The target is the DUF1125 domain-containing protein from Lactococcus.

Target sequence: MTVESLLKKLDAGINIILKDTHDRTLINFIYRGHTEMFDSAFLNREVNIFRTNCSGTVIVNLEDTKND

Starting nanobody (VHH), numbered sequentially like the target: EVQLVESGGGLVQPGGSLRLSCAASGFTKYDYDIIHWVRRAPGKGEELVARIRLDTGATYYADSVKGRFTISADISKNTAYLQMNSLRVEDTAVYYCARIAYYYDSSGYPIIGLHWGQGTLVTVSS

All structures here are predicted, and the effect of each mutation is inferred from computation rather than measured.

## Round 1

The starting nanobody, the first reference, receives Tyr32→Asn/Leu114→Lys. Tyr32 in CDR1 hydrogen-bonds to target Asp39, and Leu114 in CDR3 rests against target Phe29. Computed binding drops sharply, and the variant has no reliable placement on the target. A charge beside the phenyl ring is plausibly costly, though the two effects cannot be separated.

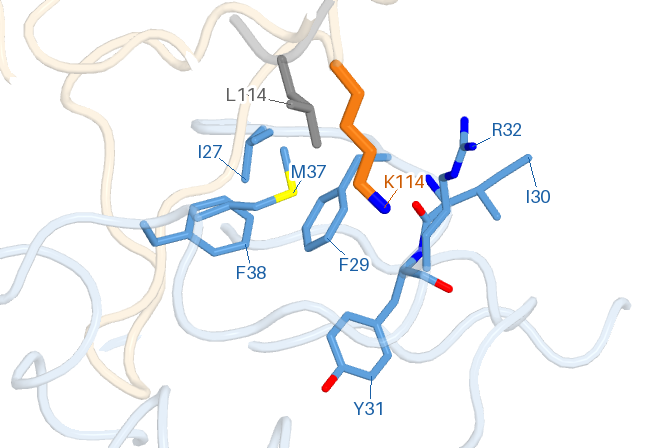
Leu114→Lys is overlaid on the reference pose near target Phe29 and Met37, with the old side chain gray, the new one orange and target residues blue. Here and below, any dashes link polar atoms that lie close in one sampled model; the text follows the consensus of the predictions, so the two can differ.

## Round 2

Ile100→Val/Leu114→Ser changes two CDR3 residues, the first touching target Met37 and Phe38, the second target Phe29. The predicted loss is large, and the binding geometry becomes uncertain. Both replacements are smaller and serine is polar, so they probably cover this hydrophobic patch poorly.

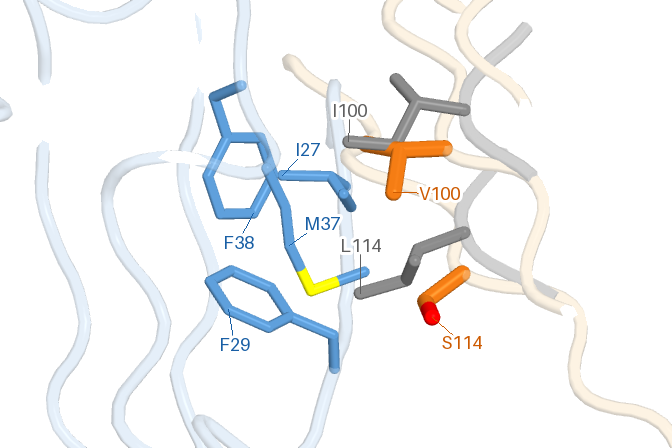
Ile100→Val/Leu114→Ser is overlaid on the reference pose beside target Phe29, Met37 and Phe38.

## Round 3

Tyr32→Phe/Arg51→Glu replaces two hydrogen-bonding residues: Tyr32 reaches target Asp39, and Arg51 in CDR2 reaches the backbone of target Glu36. The variant underperforms badly in silico, with no dependable pose. Phenylalanine lacks the hydroxyl, and the new glutamate may be repelled by target Glu36.

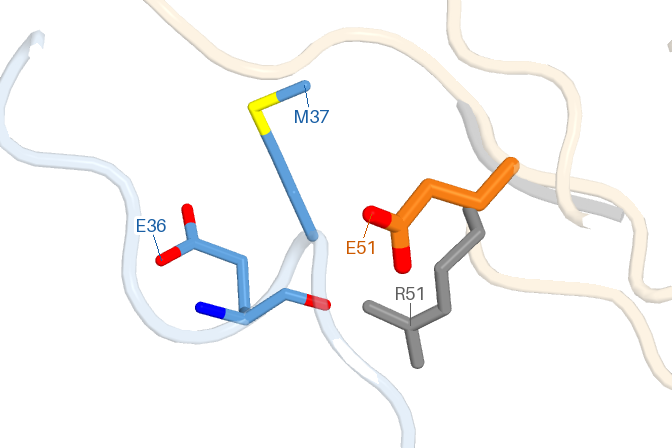
Arg51→Glu is superimposed on the reference pose near target Glu36 and Met37.

## Round 4

In Arg53→Lys/Ala98→Gly, the CDR2 arginine has no persistent target contact, and the CDR3 alanine only grazes target Met37. The modelled interaction gets weaker, and its geometry is unresolved. Such sparse contacts do not explain the loss.

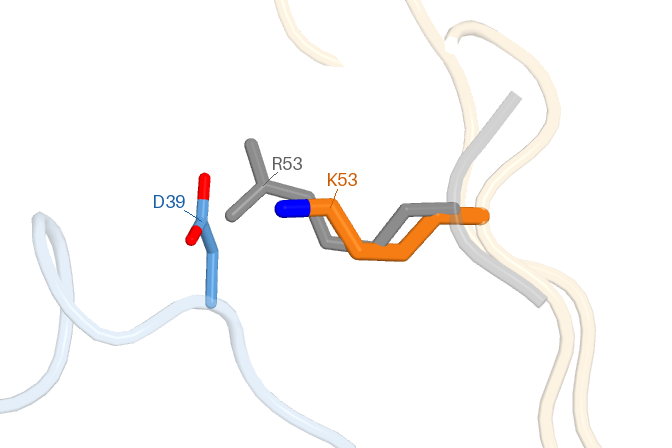
Arg53→Lys is shown with target Asp39.

## Round 5

Tyr32→Gln/Arg51→Gly again alters the residues bonded to target Asp39 and the target Glu36 backbone. Computed binding falls steeply, leaving no trustworthy pose. Glycine cannot replace the arginine's side-chain hydrogen bond, and glutamine may be a poor substitute for the tyrosine.

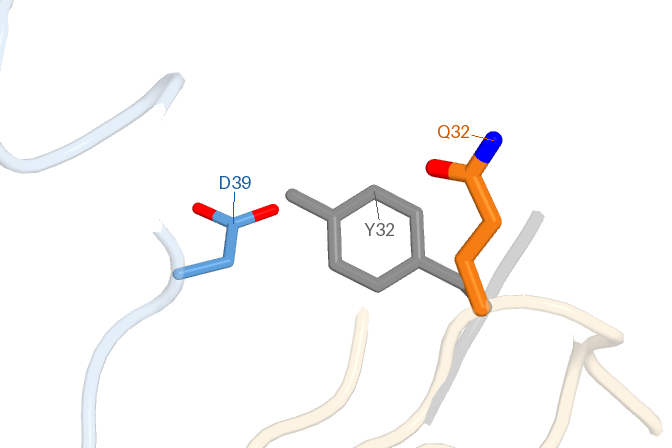
Tyr32→Gln is overlaid on the reference pose beside target Asp39.

## Round 6

Tyr109→His/Ile111→Arg falls in CDR3, where Tyr109 makes no lasting contact and Ile111 just brushes target Leu26. The predicted gain is large, and this variant becomes the reference. His109 lies against target Arg24 and hydrogen-bonds to it, while Arg111 bonds to the backbone of target Thr25. Two nearly idle positions now seem to anchor this target loop, though their separate shares are unknown.

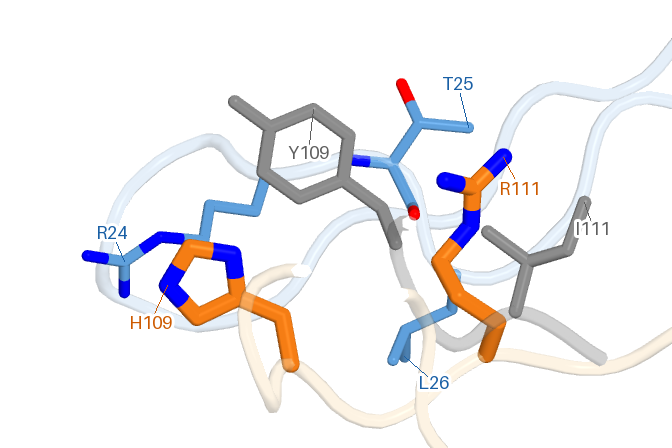
Tyr109→His/Ile111→Arg is shown with target Arg24, Thr25 and Leu26, the earlier binder overlaid on the new pose.

## Round 7

The next pair is Tyr102→Asn/Arg111→Val. Tyr102 in CDR3 leans on target Asp39, bonding to both its side chain and backbone, and Arg111 holds the target Thr25 backbone. The modelled interaction becomes much weaker, without a reliable pose. Valine has no side-chain donor, and asparagine is probably too short to stand in for tyrosine.

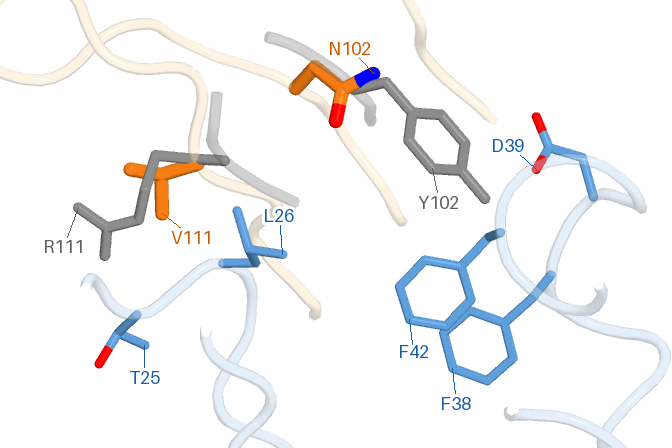
Tyr102→Asn/Arg111→Val is shown with target Thr25 and Asp39.

## Round 8

Ile34→Val/Ile112→Tyr changes a CDR1 residue touching target Asp39 and a CDR3 residue that contacts target Ile27 and Phe42 while pairing backbone to backbone with target Leu26. Computed binding is essentially unchanged, so the reference stays.

Tyr112 keeps those contacts, adds packing on target Leu26 and Asp39, and hydrogen-bonds to the latter. Binder Tyr32 also gains contacts. However, Val34 disengages, and binder His36, Arg51 and Tyr102 lose their bonds to the target backbone. The gains and losses appear to cancel.

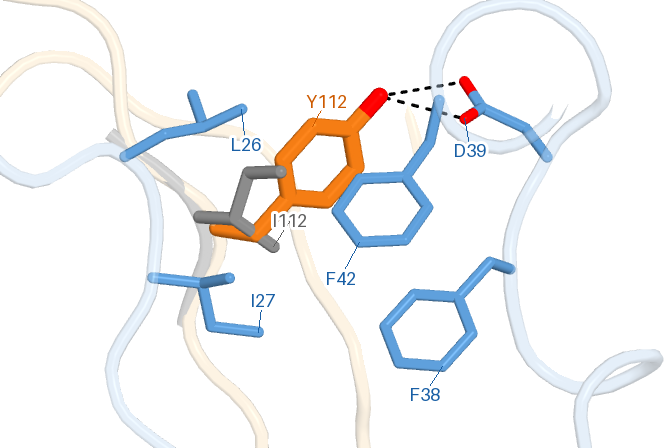
Ile112→Tyr is shown among target Leu26, Ile27, Asp39 and Phe42.

## Round 9

Tyr102→Lys/Ile112→Ala replaces the ring on target Asp39 and the branched side chain against target Ile27 and Phe42. The pair is expected to hurt greatly, and no clear pose emerges. Although lysine could pair with the aspartate, that apparently cannot make up for the lost ring and hydrophobic bulk.

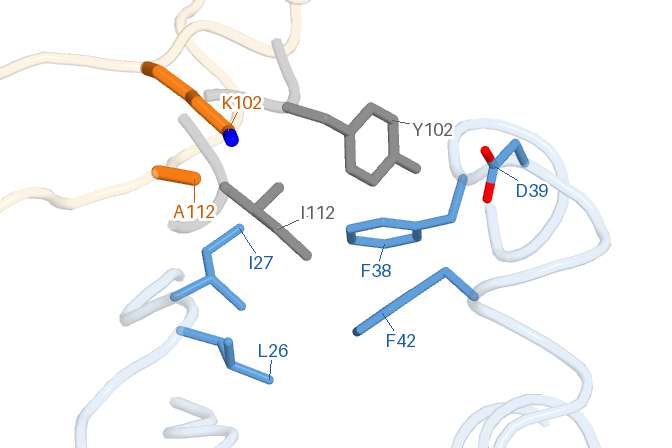
Tyr102→Lys/Ile112→Ala is overlaid on the reference pose near target Ile27, Asp39 and Phe42.

## Round 10

Arg53→Gly/His109→Trp alters an arginine that now skims target Asp39 and the histidine bonded to target Arg24. A large predicted loss follows, with the binder's placement uncertain. Tryptophan may be too bulky beside the target loop, or glycine may loosen CDR2.

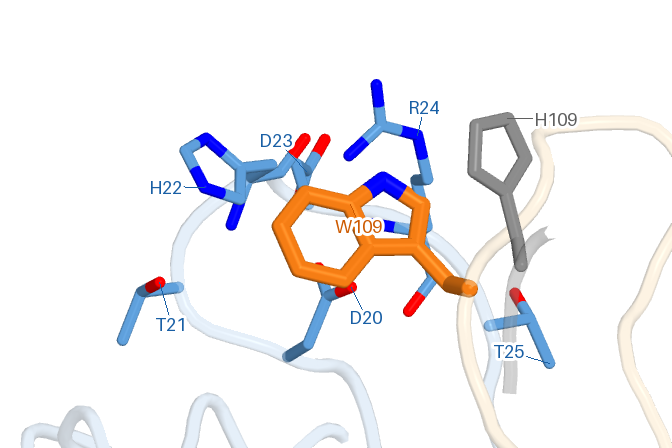
His109→Trp is superimposed on the reference pose beside target Asp20 through Thr25.

## Round 11

In Ile34→Leu/Ile100→Thr, the first isoleucine touches target Asp39, and the second target Met37 and Phe38. The variant outperforms the reference in silico and replaces it. Leu34 reaches both target Phe38 and Asp39, Thr100 hydrogen-bonds to the target Met37 backbone, and binder Ile112 gains contact with target Phe38. The benefit may come from satisfying a backbone polar group while neighbouring side chains cover the ring.

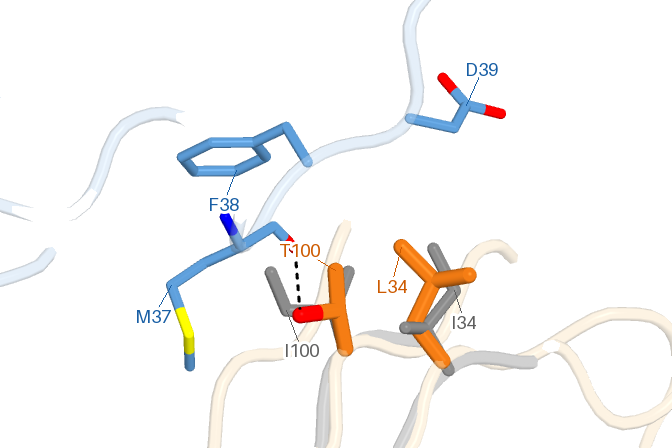
Ile34→Leu/Ile100→Thr is shown with target Met37, Phe38 and Asp39.

## Round 12

Leu34→Ile/Arg51→His reverts the residue on target Phe38 and Asp39 and shortens the one bonded to the target Glu36 backbone. Computed binding goes far down, and the pose is undetermined. Since earlier references accommodate Ile34, the likelier culprit is His51, which may not reach that backbone.

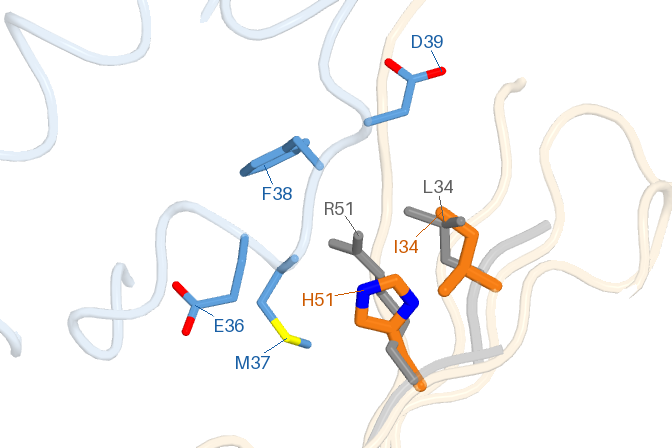
Leu34→Ile/Arg51→His is overlaid on the reference pose along target Glu36 through Asp39.

## Round 13

Leu34→Asp/Thr100→Phe replaces the leucine on target Phe38 and Asp39 and the threonine bonded to the target Met37 backbone. The modelled interaction weakens greatly, with no settled geometry. Asp34 would put like charge near target Asp39, while Phe100 lacks the hydroxyl and may crowd the site.

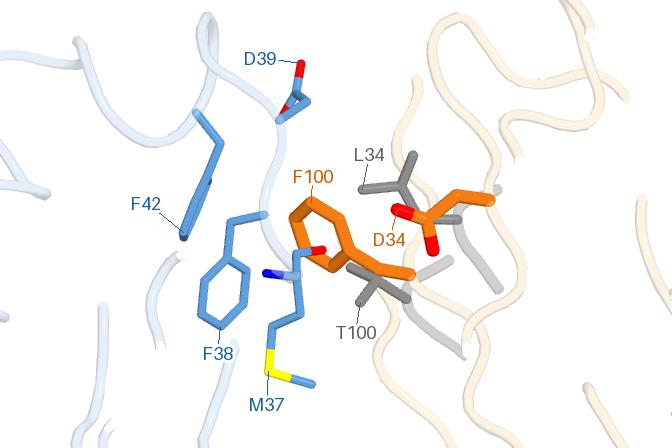
Leu34→Asp/Thr100→Phe is shown with target Met37, Phe38 and Asp39.

## Round 14

Ala98→Glu/Thr100→Ile changes two neighbours of target Met37, one in glancing contact and one bonded to its backbone. The variant strongly underperforms in silico and cannot be placed reliably. Earlier references tolerate Ile100, so burying a charge beside the methionine may be the larger penalty.

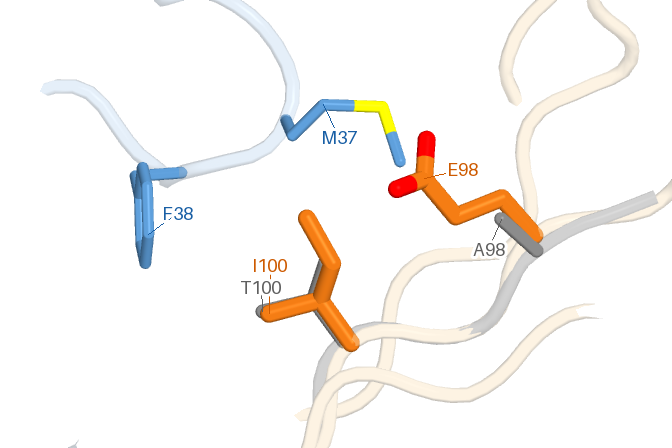
Ala98→Glu/Thr100→Ile is overlaid on the reference pose near target Met37 and Phe38.

## Round 15

Tyr32→Phe/Ile112→Thr alters a tyrosine now only lightly touching target Asp39 and the isoleucine against target Ile27, Phe38 and Phe42. The predicted loss is large. Phe32 rests on target Asp39, and Thr112 keeps the backbone pairing but loses target Phe38. Binder Pro110 also stops packing against target Leu26. Thinner hydrophobic cover at position 112 is a plausible cause, though the missing tyrosine hydroxyl may contribute.

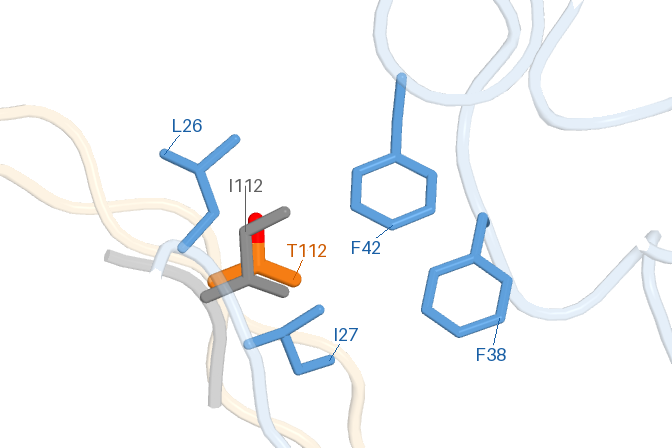
Ile112→Thr is shown among target Leu26, Ile27, Phe38 and Phe42.

## Round 16

In Leu34→Tyr/His109→Tyr, the leucine contacts target Phe38 and Asp39, and the histidine lies against target Arg24. Computed binding goes down. The new tyrosines hydrogen-bond to target Asp39 and Arg24, respectively, but the leucine's packing disappears, as does that of binder Pro110 on target Leu26. The added bonds apparently do not repay the lost packing.

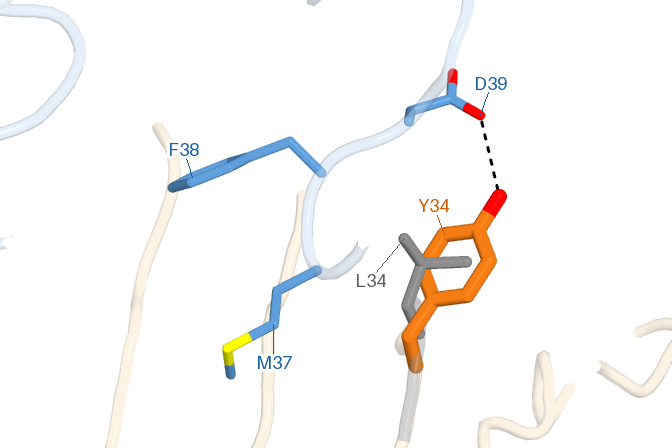
Leu34→Tyr is shown with target Met37, Phe38 and Asp39.

## Round 17

Asp33→Ser/Ala101→Leu changes residues in CDR1 and CDR3 that have no consistent target contact. The modelled interaction gets stronger, and both mutations enter the reference. Neither new residue engages the target steadily, so contacts do not explain the gain. Better loop support or less negative charge near target Asp39 is possible.

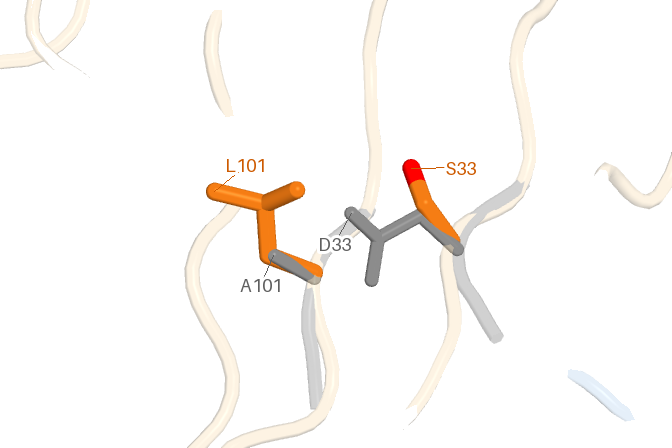
Asp33→Ser/Ala101→Leu is shown with no target residue near enough to draw.

## Round 18

Pro110→Asp/Leu114→Phe alters a CDR3 proline that grazes target Thr25 and Leu26 and a leucine now against target Phe29 and Met37. These mutations are expected to hurt substantially. Both positions keep their partners, but contacts shift elsewhere: binder Leu34 loses target Asp39, binder Val38 trades target His34 for Met37, and target Phe38 passes from binder Ile112 to Thr100. The larger ring may displace its neighbours, or the loop may need proline's rigidity.

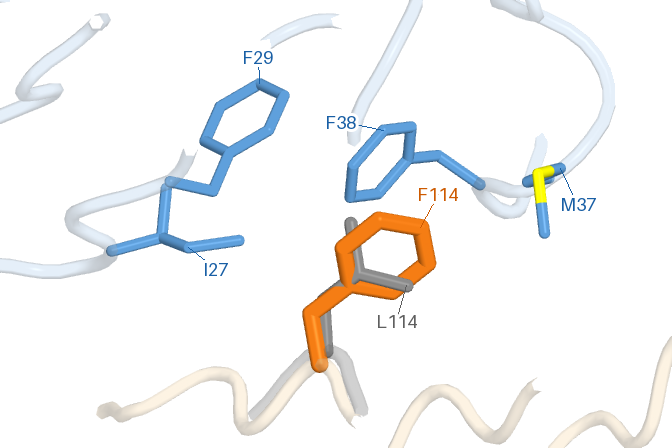
Leu114→Phe is shown among target Ile27, Phe29, Met37 and Phe38.

## Round 19

Tyr102→His/Leu114→Tyr replaces the tyrosine bonded to target Asp39 and the leucine on target Phe29 and Met37. Computed binding drops sharply. His102 touches target Asp39 and Phe42 without the hydrogen bonds. Tyr114 extends onto target Ile27 and Phe38, and the latter again exchanges binder Ile112 for Thr100. The lost bonds, crowding by a ring at position 114, or both may be responsible.

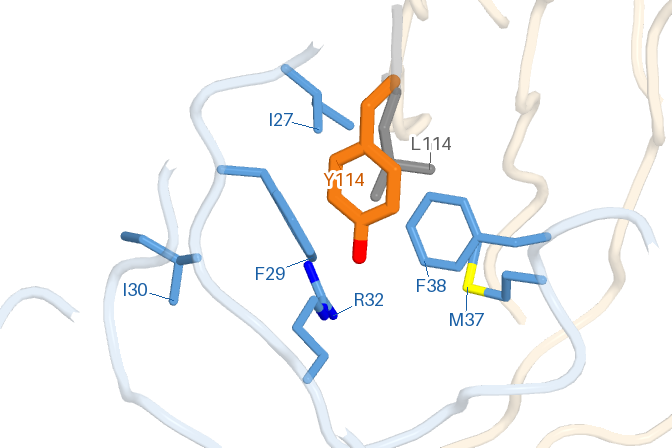
Leu114→Tyr is shown with target Ile27, Phe29, Met37 and Phe38.

## Final design

The best design is the round 17 variant, which carries Asp33→Ser/Ile34→Leu/Ile100→Thr/Ala101→Leu/Tyr109→His/Ile111→Arg. It far outperforms the start in silico, and its interface is predicted with confidence.

Final sequence: EVQLVESGGGLVQPGGSLRLSCAASGFTKYDYSLIHWVRRAPGKGEELVARIRLDTGATYYADSVKGRFTISADISKNTAYLQMNSLRVEDTAVYYCARTLYYYDSSGHPRIGLHWGQGTLVTVSS

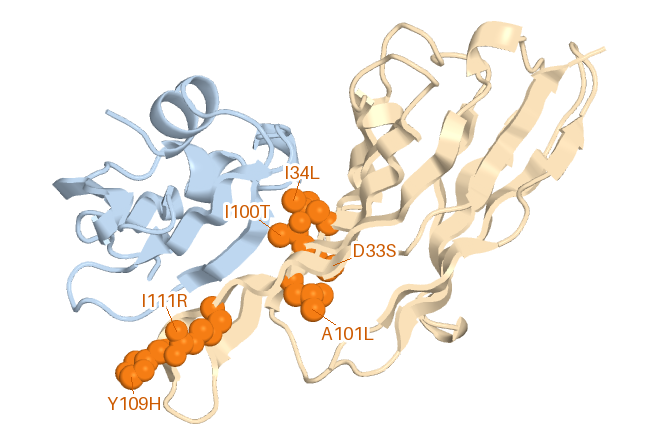
The final complex is shown with the target pale blue, the binder pale orange and side chains that differ from the start as orange spheres.

The predictions favor medium-sized aliphatic side chains, binder Leu34, Ile112 and Leu114, over the hydrophobic patch of target Ile27, Phe29, Met37, Phe38 and Phe42. Position 112 also accepts tyrosine, at least alongside Val34.

Around that patch, they favor hydrogen bonds, many to the target backbone: binder Arg111 to target Thr25, Arg51 to target Glu36, and His36 and Thr100 to target Met37. Binder Tyr32 and Tyr102 hold target Asp39, and His109 lies against target Arg24. Framework residues contribute too, notably through a salt bridge from binder Glu46 to target Arg32, but remain untested. Binder Ser33 and Leu101 are favored as a pair despite lacking steady contacts.

Because every mutation comes paired, the features to avoid are inferences. The predictions disfavor small or polar residues at binder positions 112 and 114, aromatic rings at 114, acidic residues at 34 or 98, and replacement of Arg51 or Tyr102.